Biochemist: How does a nanobody pay for stripping water from a surface where acids, bases, greasy side chains and bare backbone lie side by side? That is the problem at this site on a rhodanese domain-containing protein from Galdieria.

The target sequence is: MSSLPLFSIKPDKLVESLRQGELRSGKLVVVDVRDDDRSLGSIVGSYWLPSDEFIKDVRTSVNHLLEVHPKAKKFVFHCQLSKVRGPRCANMFREEVAMNHQSRAQDMEVYLLEGGFQAFSHKYCRDRELVNGT

The starting nanobody is: QVQLQESGGGLVQAGGSLRLSCAASGTILSYLETGWYRQAPGKEREFVATIRRDRYIKYADSVKGRFTISRDNAKNTVYLQMNSLKPEDTAVYYCAVSVYGNLERLGFVSYWGQGTQVTVSS

The predicted pose of the binder on its target:
């Protein structure tokens, strides 16, 4: 088990962080692990890392994600519903970071977006600064 | 540090072709959304094309069907093949990279190249 906890985050709380500029300042990364269902739309500014690519080489994917986001402390994972792909990828990320990135892990928070993209878009799809269409 | 170096610009007759290249160092482009913007004299930078993870390619309407974006992962290089060029394609072309998605939104561009001039004569 990873020593780095996995939190839950509701759509409204994520939106607060987005509107405060946490993603644009580099403090927050939203990781979308969907596959073909990303065609249903996306959270603006989300980093697309399909679960099949992530699982194939977790170490390389995590190294790259951390390298291009050197200030990031909050990582929010999601898939369409956050029931299977999201939790799986978040746990693999937490385990890799705890094992091989201990200095970064000290300040890091990892979240799963409750209800995934479906719940987020249900509430916020009309806000084009938060949700891309297809 | 991420550095982007464009090449392949120049002067070409209308109806002609050019291929632009953007070689990257300090990052691996296959993990990022990469593309092209352009700026004509007296105008704002405008989106041209983006490629994201070999699965998503988007073009501005003004270049659709004439321009093709591609990437060579072994050379860590992105290309813009420009065919059927028109005088209104005259601009400085910039390589652009986003560590996020949404390269078509100017505010999400993380890194810019130096630019390469494309001039299309009538």

Structural biologist: All the structures and outcomes here are computed, and none is measured. Numbering runs sequentially along each chain, with no antibody scheme. Each mutant is compared with the reference, meaning the best design so far.

Biochemist: What is p.Arg105Tyr, in CDR3, likely to do to binding?

Structural biologist: It is predicted to diminish it. Binder Arg105 lies against target Val44, forms a salt bridge with Glu129, and hydrogen-bonds to Asn132 and the Arg128 backbone. The mutant has no reliable placement, plausibly because a neutral ring cannot replace that charged network. Arginine stays.

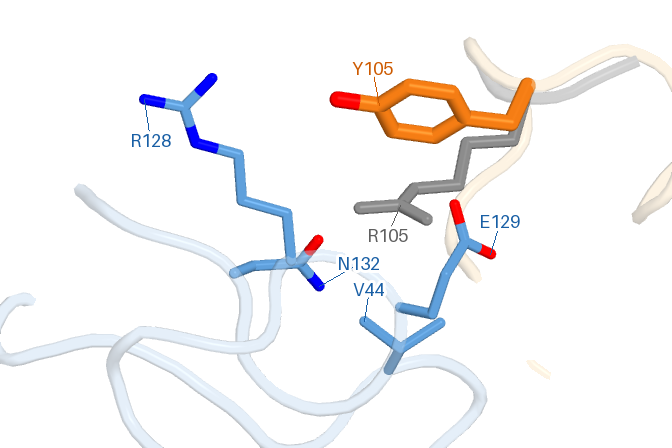
The p.Arg105Tyr mutant is overlaid on the reference pose, with the old side chain gray, the new one orange, and target Val44, Arg128, Glu129 and Asn132 blue. In every panel, a dashed line is a polar contact in that particular model; the text follows the consensus of the predictions, so the two can differ.

Biochemist: What is the net effect of combining p.Tyr31Ile and p.Leu32Phe in CDR1 with p.Arg53Tyr in CDR2?

Structural biologist: A net loss in predicted binding. Binder Tyr31 and Leu32 touch target His64, while binder Arg53 rests on target Trp48 and Pro50, bonds to the Trp48 backbone and pairs with Glu53. Losing that charge may matter, but the mutant's pose is uncertain and no swap can be singled out.

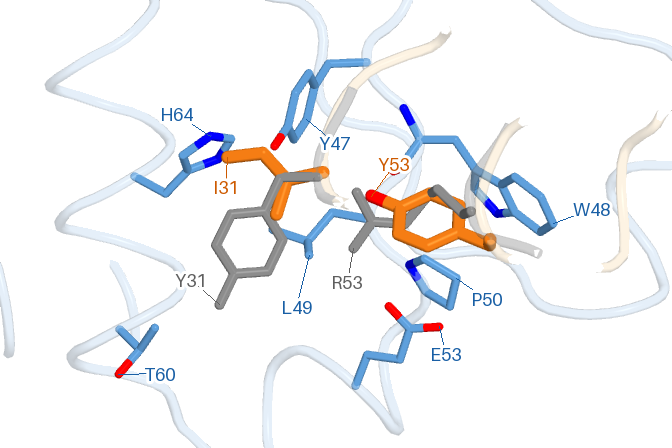
The p.Arg53Tyr and p.Tyr31Ile swaps are overlaid on the reference pose near target Trp48, Pro50, Glu53 and His64.

Biochemist: I'm deciding whether to order p.Phe108Arg, in CDR3. Does it bind better or worse?

Structural biologist: Worse, by prediction. Binder Phe108 nestles against target Arg24, Val44 and Gly45. The mutant cannot be placed with confidence, but I suspect a positive charge is unwelcome beside Arg24, and the ring's packing surface is gone too.

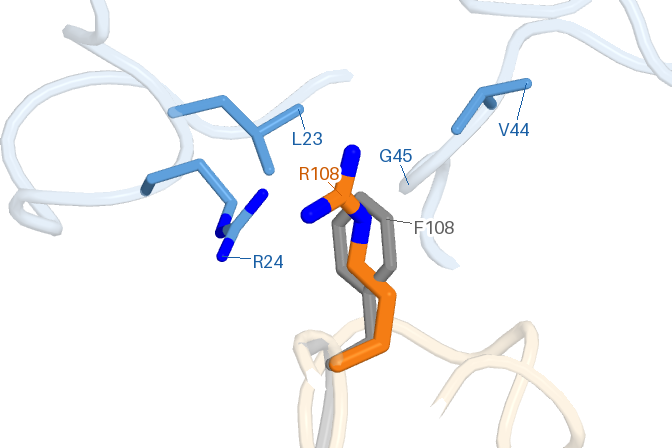
The p.Phe108Arg mutant is overlaid on the reference pose beside target Leu23, Arg24, Val44 and Gly45.

Biochemist: Does p.Asn102Asp, also in CDR3, show enhanced affinity?

Structural biologist: Yes, predicted affinity is greatly enhanced, and this becomes the reference. Like asparagine, aspartate hydrogen-bonds to the target's Gly45 backbone and Asn132, though it gives up contact with Val44. A charged carboxylate may accept those bonds more strongly, but the contacts alone don't explain so large a gain.

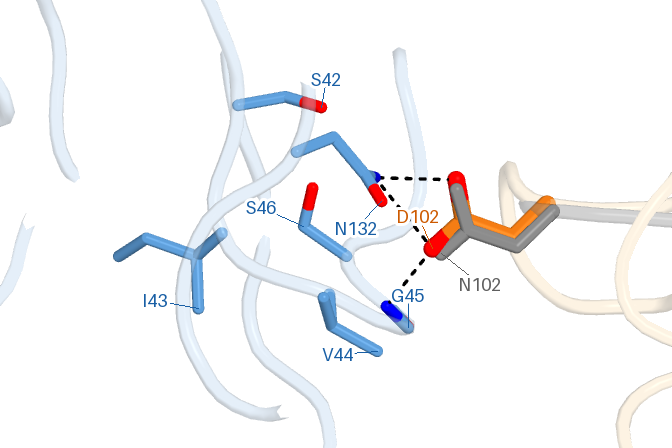
The p.Asn102Asp swap is shown with target Val44, Gly45 and Asn132.

Biochemist: Estimate whether p.Asp102Ala improves, impairs or maintains binding.

Structural biologist: It is expected to impair it severely. A methyl group cannot make aspartate's hydrogen bonds to target Gly45 and Asn132, and no dependable pose emerges. That suggests this position needs a polar acceptor, so Asp102 stays.

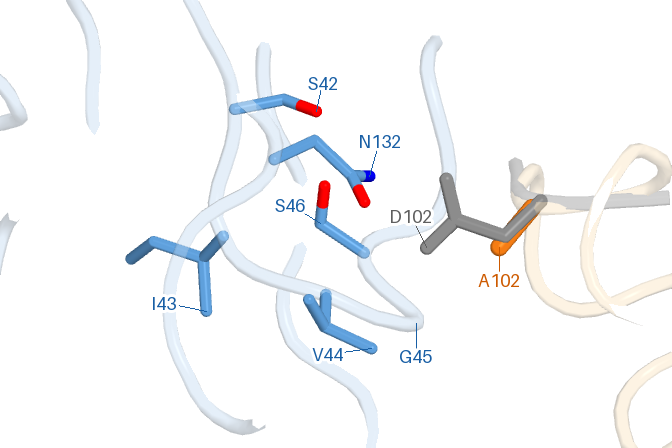
The p.Asp102Ala swap is shown with target Val44, Gly45 and Asn132.

Biochemist: What is p.Arg52Gly, in CDR2, likely to do?

Structural biologist: It sharply diminishes modelled binding. Binder Arg52 leans on target Trp48 and bonds to its backbone, whereas glycine makes no lasting contact. Its neighbours suffer too: binder Arg53 loses its packing against target Pro50 and Glu53, and binder Arg55 its salt bridge to target Asp52. Glycine may loosen the whole loop.

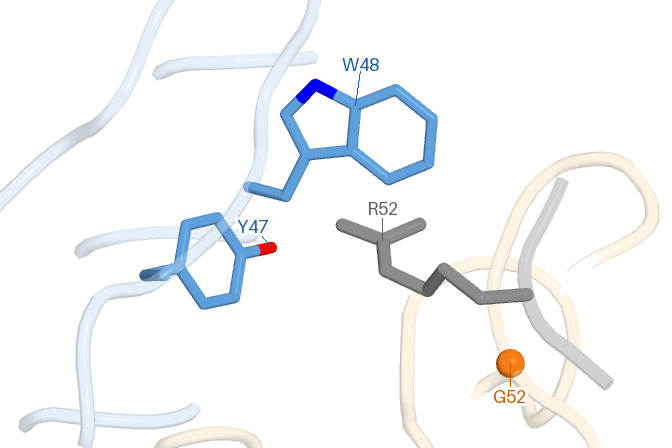
The p.Arg52Gly swap appears beside target Tyr47 and Trp48.

Biochemist: What is the net effect of p.Leu32Asn?

Structural biologist: A net loss in computed binding. This CDR1 residue trades nonpolar contact with target His64 for a hydrogen bond, which may not repay the cost of dehydrating an amide. Elsewhere, binder Asp102 gains contact with target Val44, while binder Arg53 slips off target Pro50. Leucine is kept.

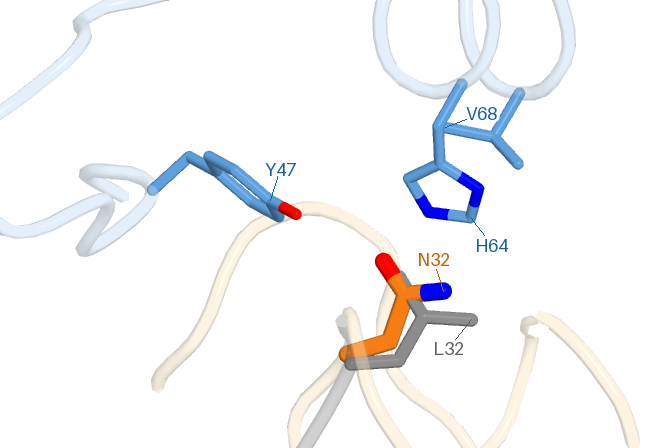
The p.Leu32Asn swap appears with target Tyr47, His64 and Val68.

Biochemist: If I order p.Phe108Ile, should I expect better or worse binding?

Structural biologist: Far worse, according to the prediction. In this reference the binder's ring touches target Leu23, Arg24, Val44 and Gly45, and with isoleucine there is no convincing pose. Being greasy seems insufficient, perhaps because a branched chain cannot cover the patch as a flat ring does.

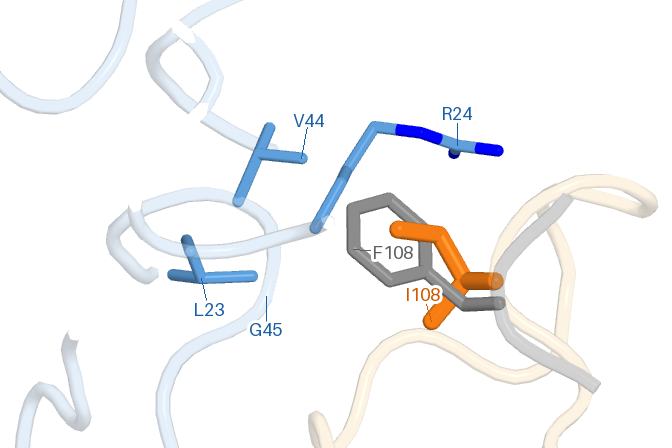
The p.Phe108Ile swap is shown against target Leu23, Arg24, Val44 and Gly45.

Biochemist: Does p.Tyr31Val show enhanced affinity over the reference?

Structural biologist: Yes, modelled affinity is enhanced, and the swap is carried forward. Tyrosine lies against target Thr60 and His64. Valine keeps His64, and its backbone now hydrogen-bonds to target Tyr47, so the smaller side chain may let CDR1 settle closer. Binder Arg53 also reaches target Leu49, and binder Tyr100 engages target Arg24, although some packing by other binder residues around target His64, Val68 and His69 is lost.

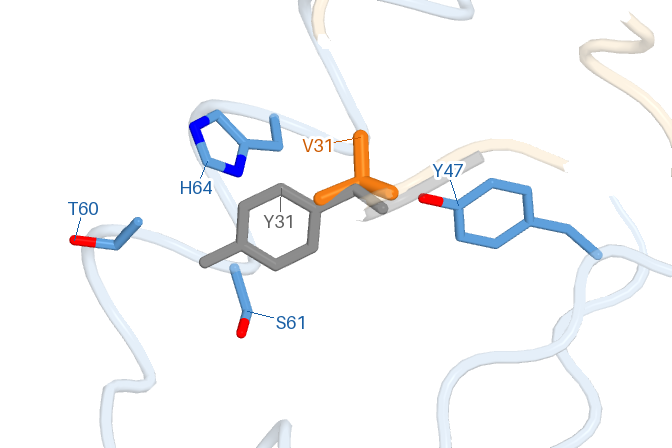
The p.Tyr31Val swap is shown with target Tyr47, Thr60 and His64.

Biochemist: Estimate what p.Asp102Asn does in this background.

Structural biologist: It strongly impairs predicted binding. Asparagine holds the target's Gly45 backbone but lets go of Asn132. It does reach Asn132 in the starting design, so that bond is unlikely to be the whole explanation. Aspartate wins in both backgrounds, which points to the charge itself.

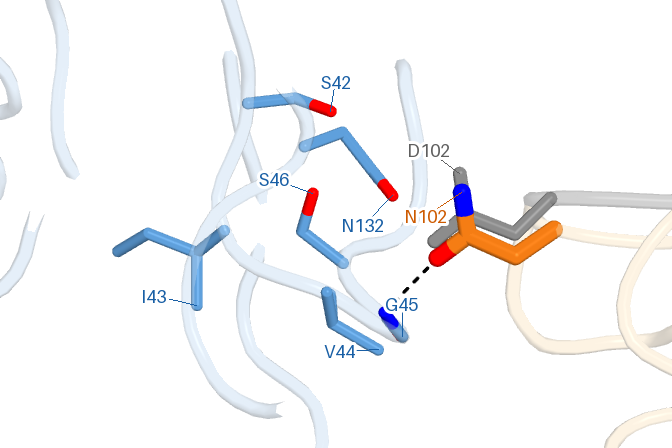
The p.Asp102Asn swap appears near target Val44, Gly45 and Asn132.

Biochemist: What are p.Arg53Ser, p.Tyr56Trp and p.Arg105Lys likely to do together?

Structural biologist: They are predicted to diminish binding greatly. Serine only grazes target Trp48, where arginine spans Tyr47 through Pro50 and pairs with Glu53. Tryptophan, in CDR2, touches Trp48 as tyrosine does. Lysine keeps target Val44 but loses the hydrogen bonds to Arg128 and Asn132. Binder Arg55 also sheds packing, and new bonds to the target backbone at Ser46 and Trp48 apparently don't compensate. I suspect the missing arginines, but the swaps aren't separated.

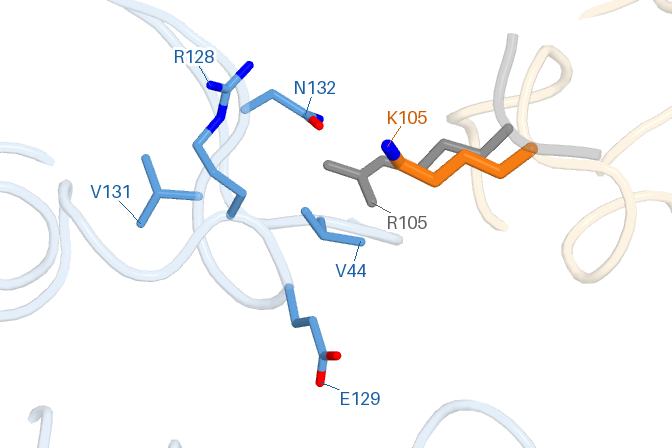
The p.Arg105Lys swap is shown with target Val44, Arg128, Glu129 and Asn132.

Biochemist: What is the net effect of p.Arg55Tyr, in CDR2?

Structural biologist: A large net loss in predicted binding. Binder Arg55 lies across target Trp48 and Pro50 and forms salt bridges with Asp52 and Glu53. Tyrosine retains only Trp48. Binder Tyr100 gains a backbone bond to target Ser46, but the acidic patch seems to need its positive partner.

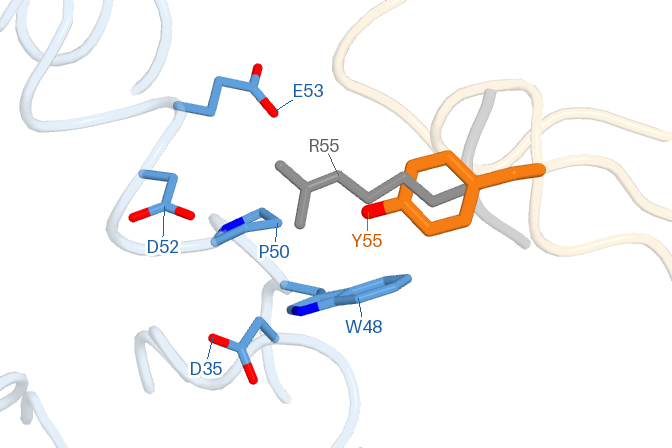
The p.Arg55Tyr swap appears among target Asp35, Trp48, Pro50, Asp52 and Glu53.

Biochemist: I'm considering a mutant with p.Glu33Asp, p.Arg52Lys and p.Gly107Ser. Better or worse?

Structural biologist: Better; predicted binding improves, and all three swaps enter the reference. Binder residue 33, in CDR1, has no persistent target contact either way. Lysine still rests on target Trp48, but without arginine's close approach to target Arg38, which may ease repulsion. Serine, in CDR3, keeps glycine's backbone bond to target Arg24, and binder Gly101 gains a backbone pairing with target Ser46. No single swap can take the credit.

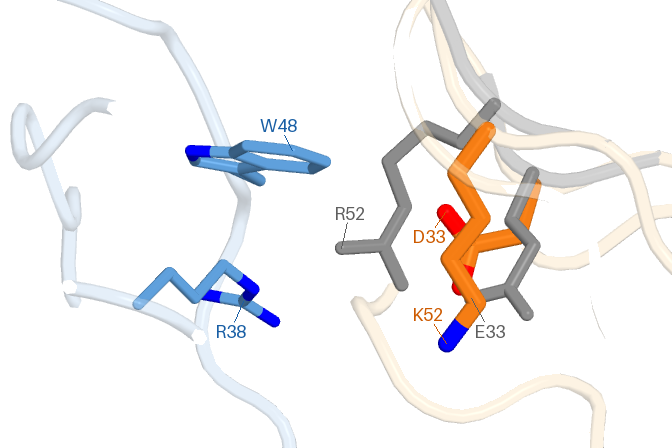
The p.Arg52Lys and p.Glu33Asp swaps are shown with target Arg38 and Trp48.

Biochemist: Does p.Phe108Asn show enhanced affinity?

Structural biologist: No, computed affinity is much diminished. A small polar amide presumably cannot replace the ring's broad contact with target Arg24, Val44 and Gly45, and the mutant has no trustworthy pose.

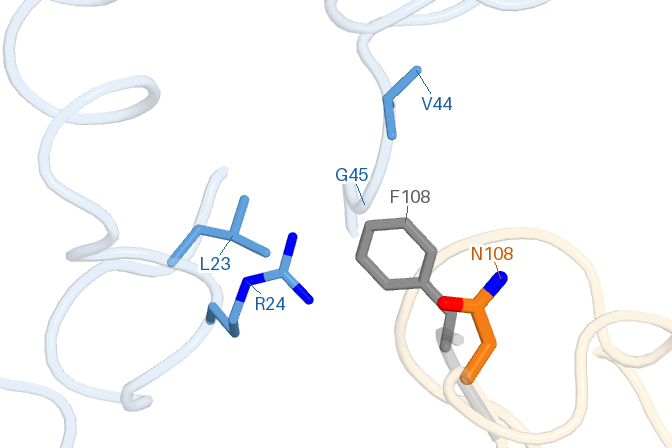
The p.Phe108Asn swap appears beside target Leu23, Arg24, Val44 and Gly45.

Biochemist: Estimate whether p.Leu32Ile improves, impairs or maintains binding.

Structural biologist: It is expected to maintain it. Binder Leu32 now sits against target Val68, and isoleucine does the same, while binder Arg53 adds packing against target Glu53. This spot seems to accept either nonpolar shape. The reference keeps leucine.

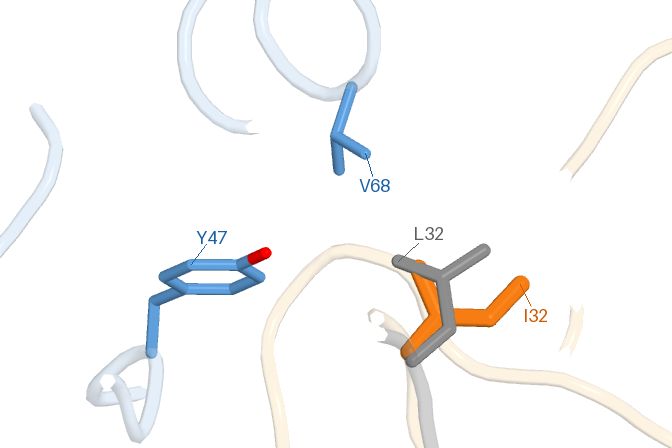
The p.Leu32Ile swap is shown with target Tyr47 and Val68.

Biochemist: What is p.Ser107Ile likely to do?

Structural biologist: It is predicted to diminish binding. Isoleucine presses against target Arg24 but forfeits serine's backbone hydrogen bond to it. Binder Gly101 also loses its pairing with target Ser46, and binder Arg55 its packing against target Glu53. A bulky, branched residue may distort CDR3, and serine stays.

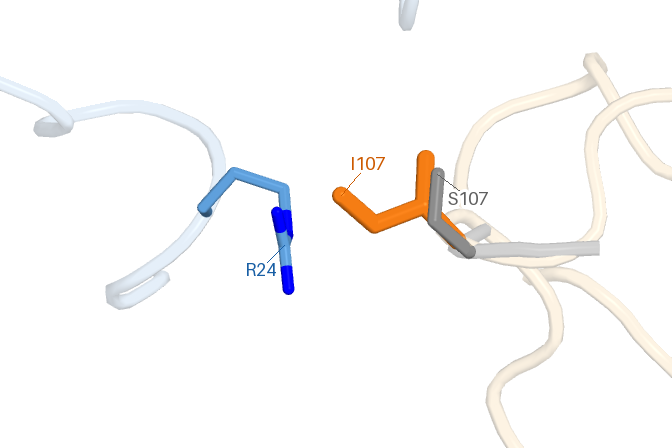
The p.Ser107Ile swap appears next to target Arg24.

Biochemist: What is the net effect of p.Phe108Gly?

Structural biologist: A heavy net loss in modelled binding. No side chain remains to cover target Arg24, Val44 and Gly45, and the binder's placement becomes uncertain. Extra loop flexibility could add to the cost.

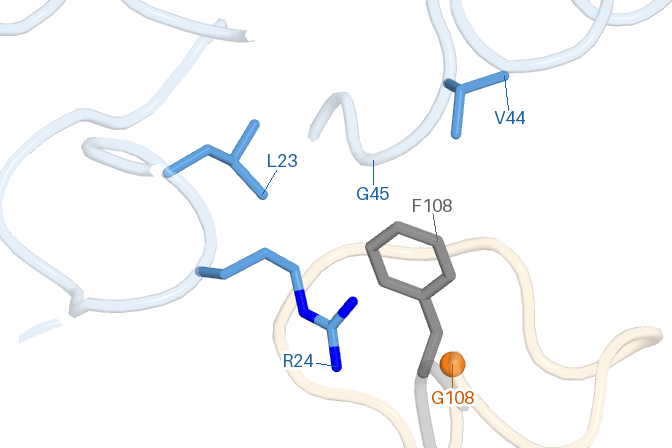
The p.Phe108Gly mutant is overlaid on the reference pose near target Leu23, Arg24, Val44 and Gly45.

Biochemist: Suppose I order p.Arg55His, p.Tyr56Leu and p.Phe108Gln together. Better or worse?

Structural biologist: Much worse; predicted binding drops steeply. In the reference, binder Arg55 pairs with target Asp35, Asp52 and Glu53, binder Tyr56 touches target Trp48, and binder Phe108 covers the patch around target Val44. Histidine is mostly neutral, and the other swaps remove aromatic rings. With no credible pose the blame can't be divided, though single swaps at 55 and 108 are each costly.

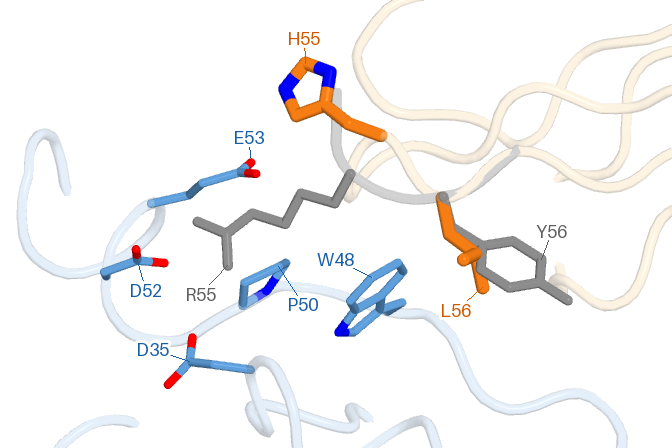
The p.Arg55His and p.Tyr56Leu swaps are overlaid on the reference pose near target Asp35, Trp48, Asp52 and Glu53.

Biochemist: Which design comes out best overall?

Structural biologist: The one carrying p.Tyr31Val, p.Glu33Asp, p.Arg52Lys, p.Asn102Asp and p.Gly107Ser. It is predicted to bind far better than the start, and its interface is modelled with confidence.

Its sequence is: QVQLQESGGGLVQAGGSLRLSCAASGTILSVLDTGWYRQAPGKEREFVATIKRDRYIKYADSVKGRFTISRDNAKNTVYLQMNSLKPEDTAVYYCAVSVYGDLERLSFVSYWGQGTQVTVSS

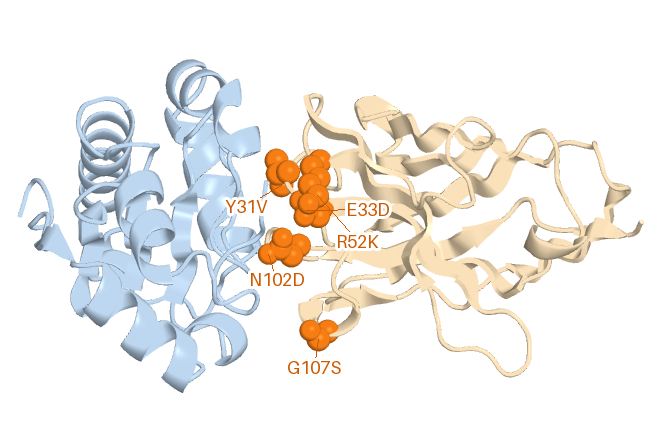
The whole final complex shows the target in pale blue and the binder in pale orange, with side chains that differ from the start as orange spheres.

Biochemist: So what does this target want from a binder?

Structural biologist: In CDR3, the predictions favor aspartate at 102, facing the target's Gly45 backbone and Asn132. They favor arginine at 105 to reach target Glu129 and its neighbours, and phenylalanine at 108 to cover target Arg24, Val44 and Gly45, though other aromatics there are untested. A small residue at 107 appears to preserve the loop's backbone bonds.

In CDR2, they favor arginine at 55 against target Asp35, Asp52 and Glu53. Arginine at 53 also looks valuable, although it is only ever changed alongside other residues. Position 52 seems to need a long side chain on target Trp48, with lysine in the best design. In CDR1, they favor compact valine at 31 and leucine or isoleucine at 32, near target His64 and Val68.

On the binder, they argue against neutralizing 55, 102 or 105, removing the ring at 108, or putting glycine at 52, a polar amide at 32 or branched bulk at 107.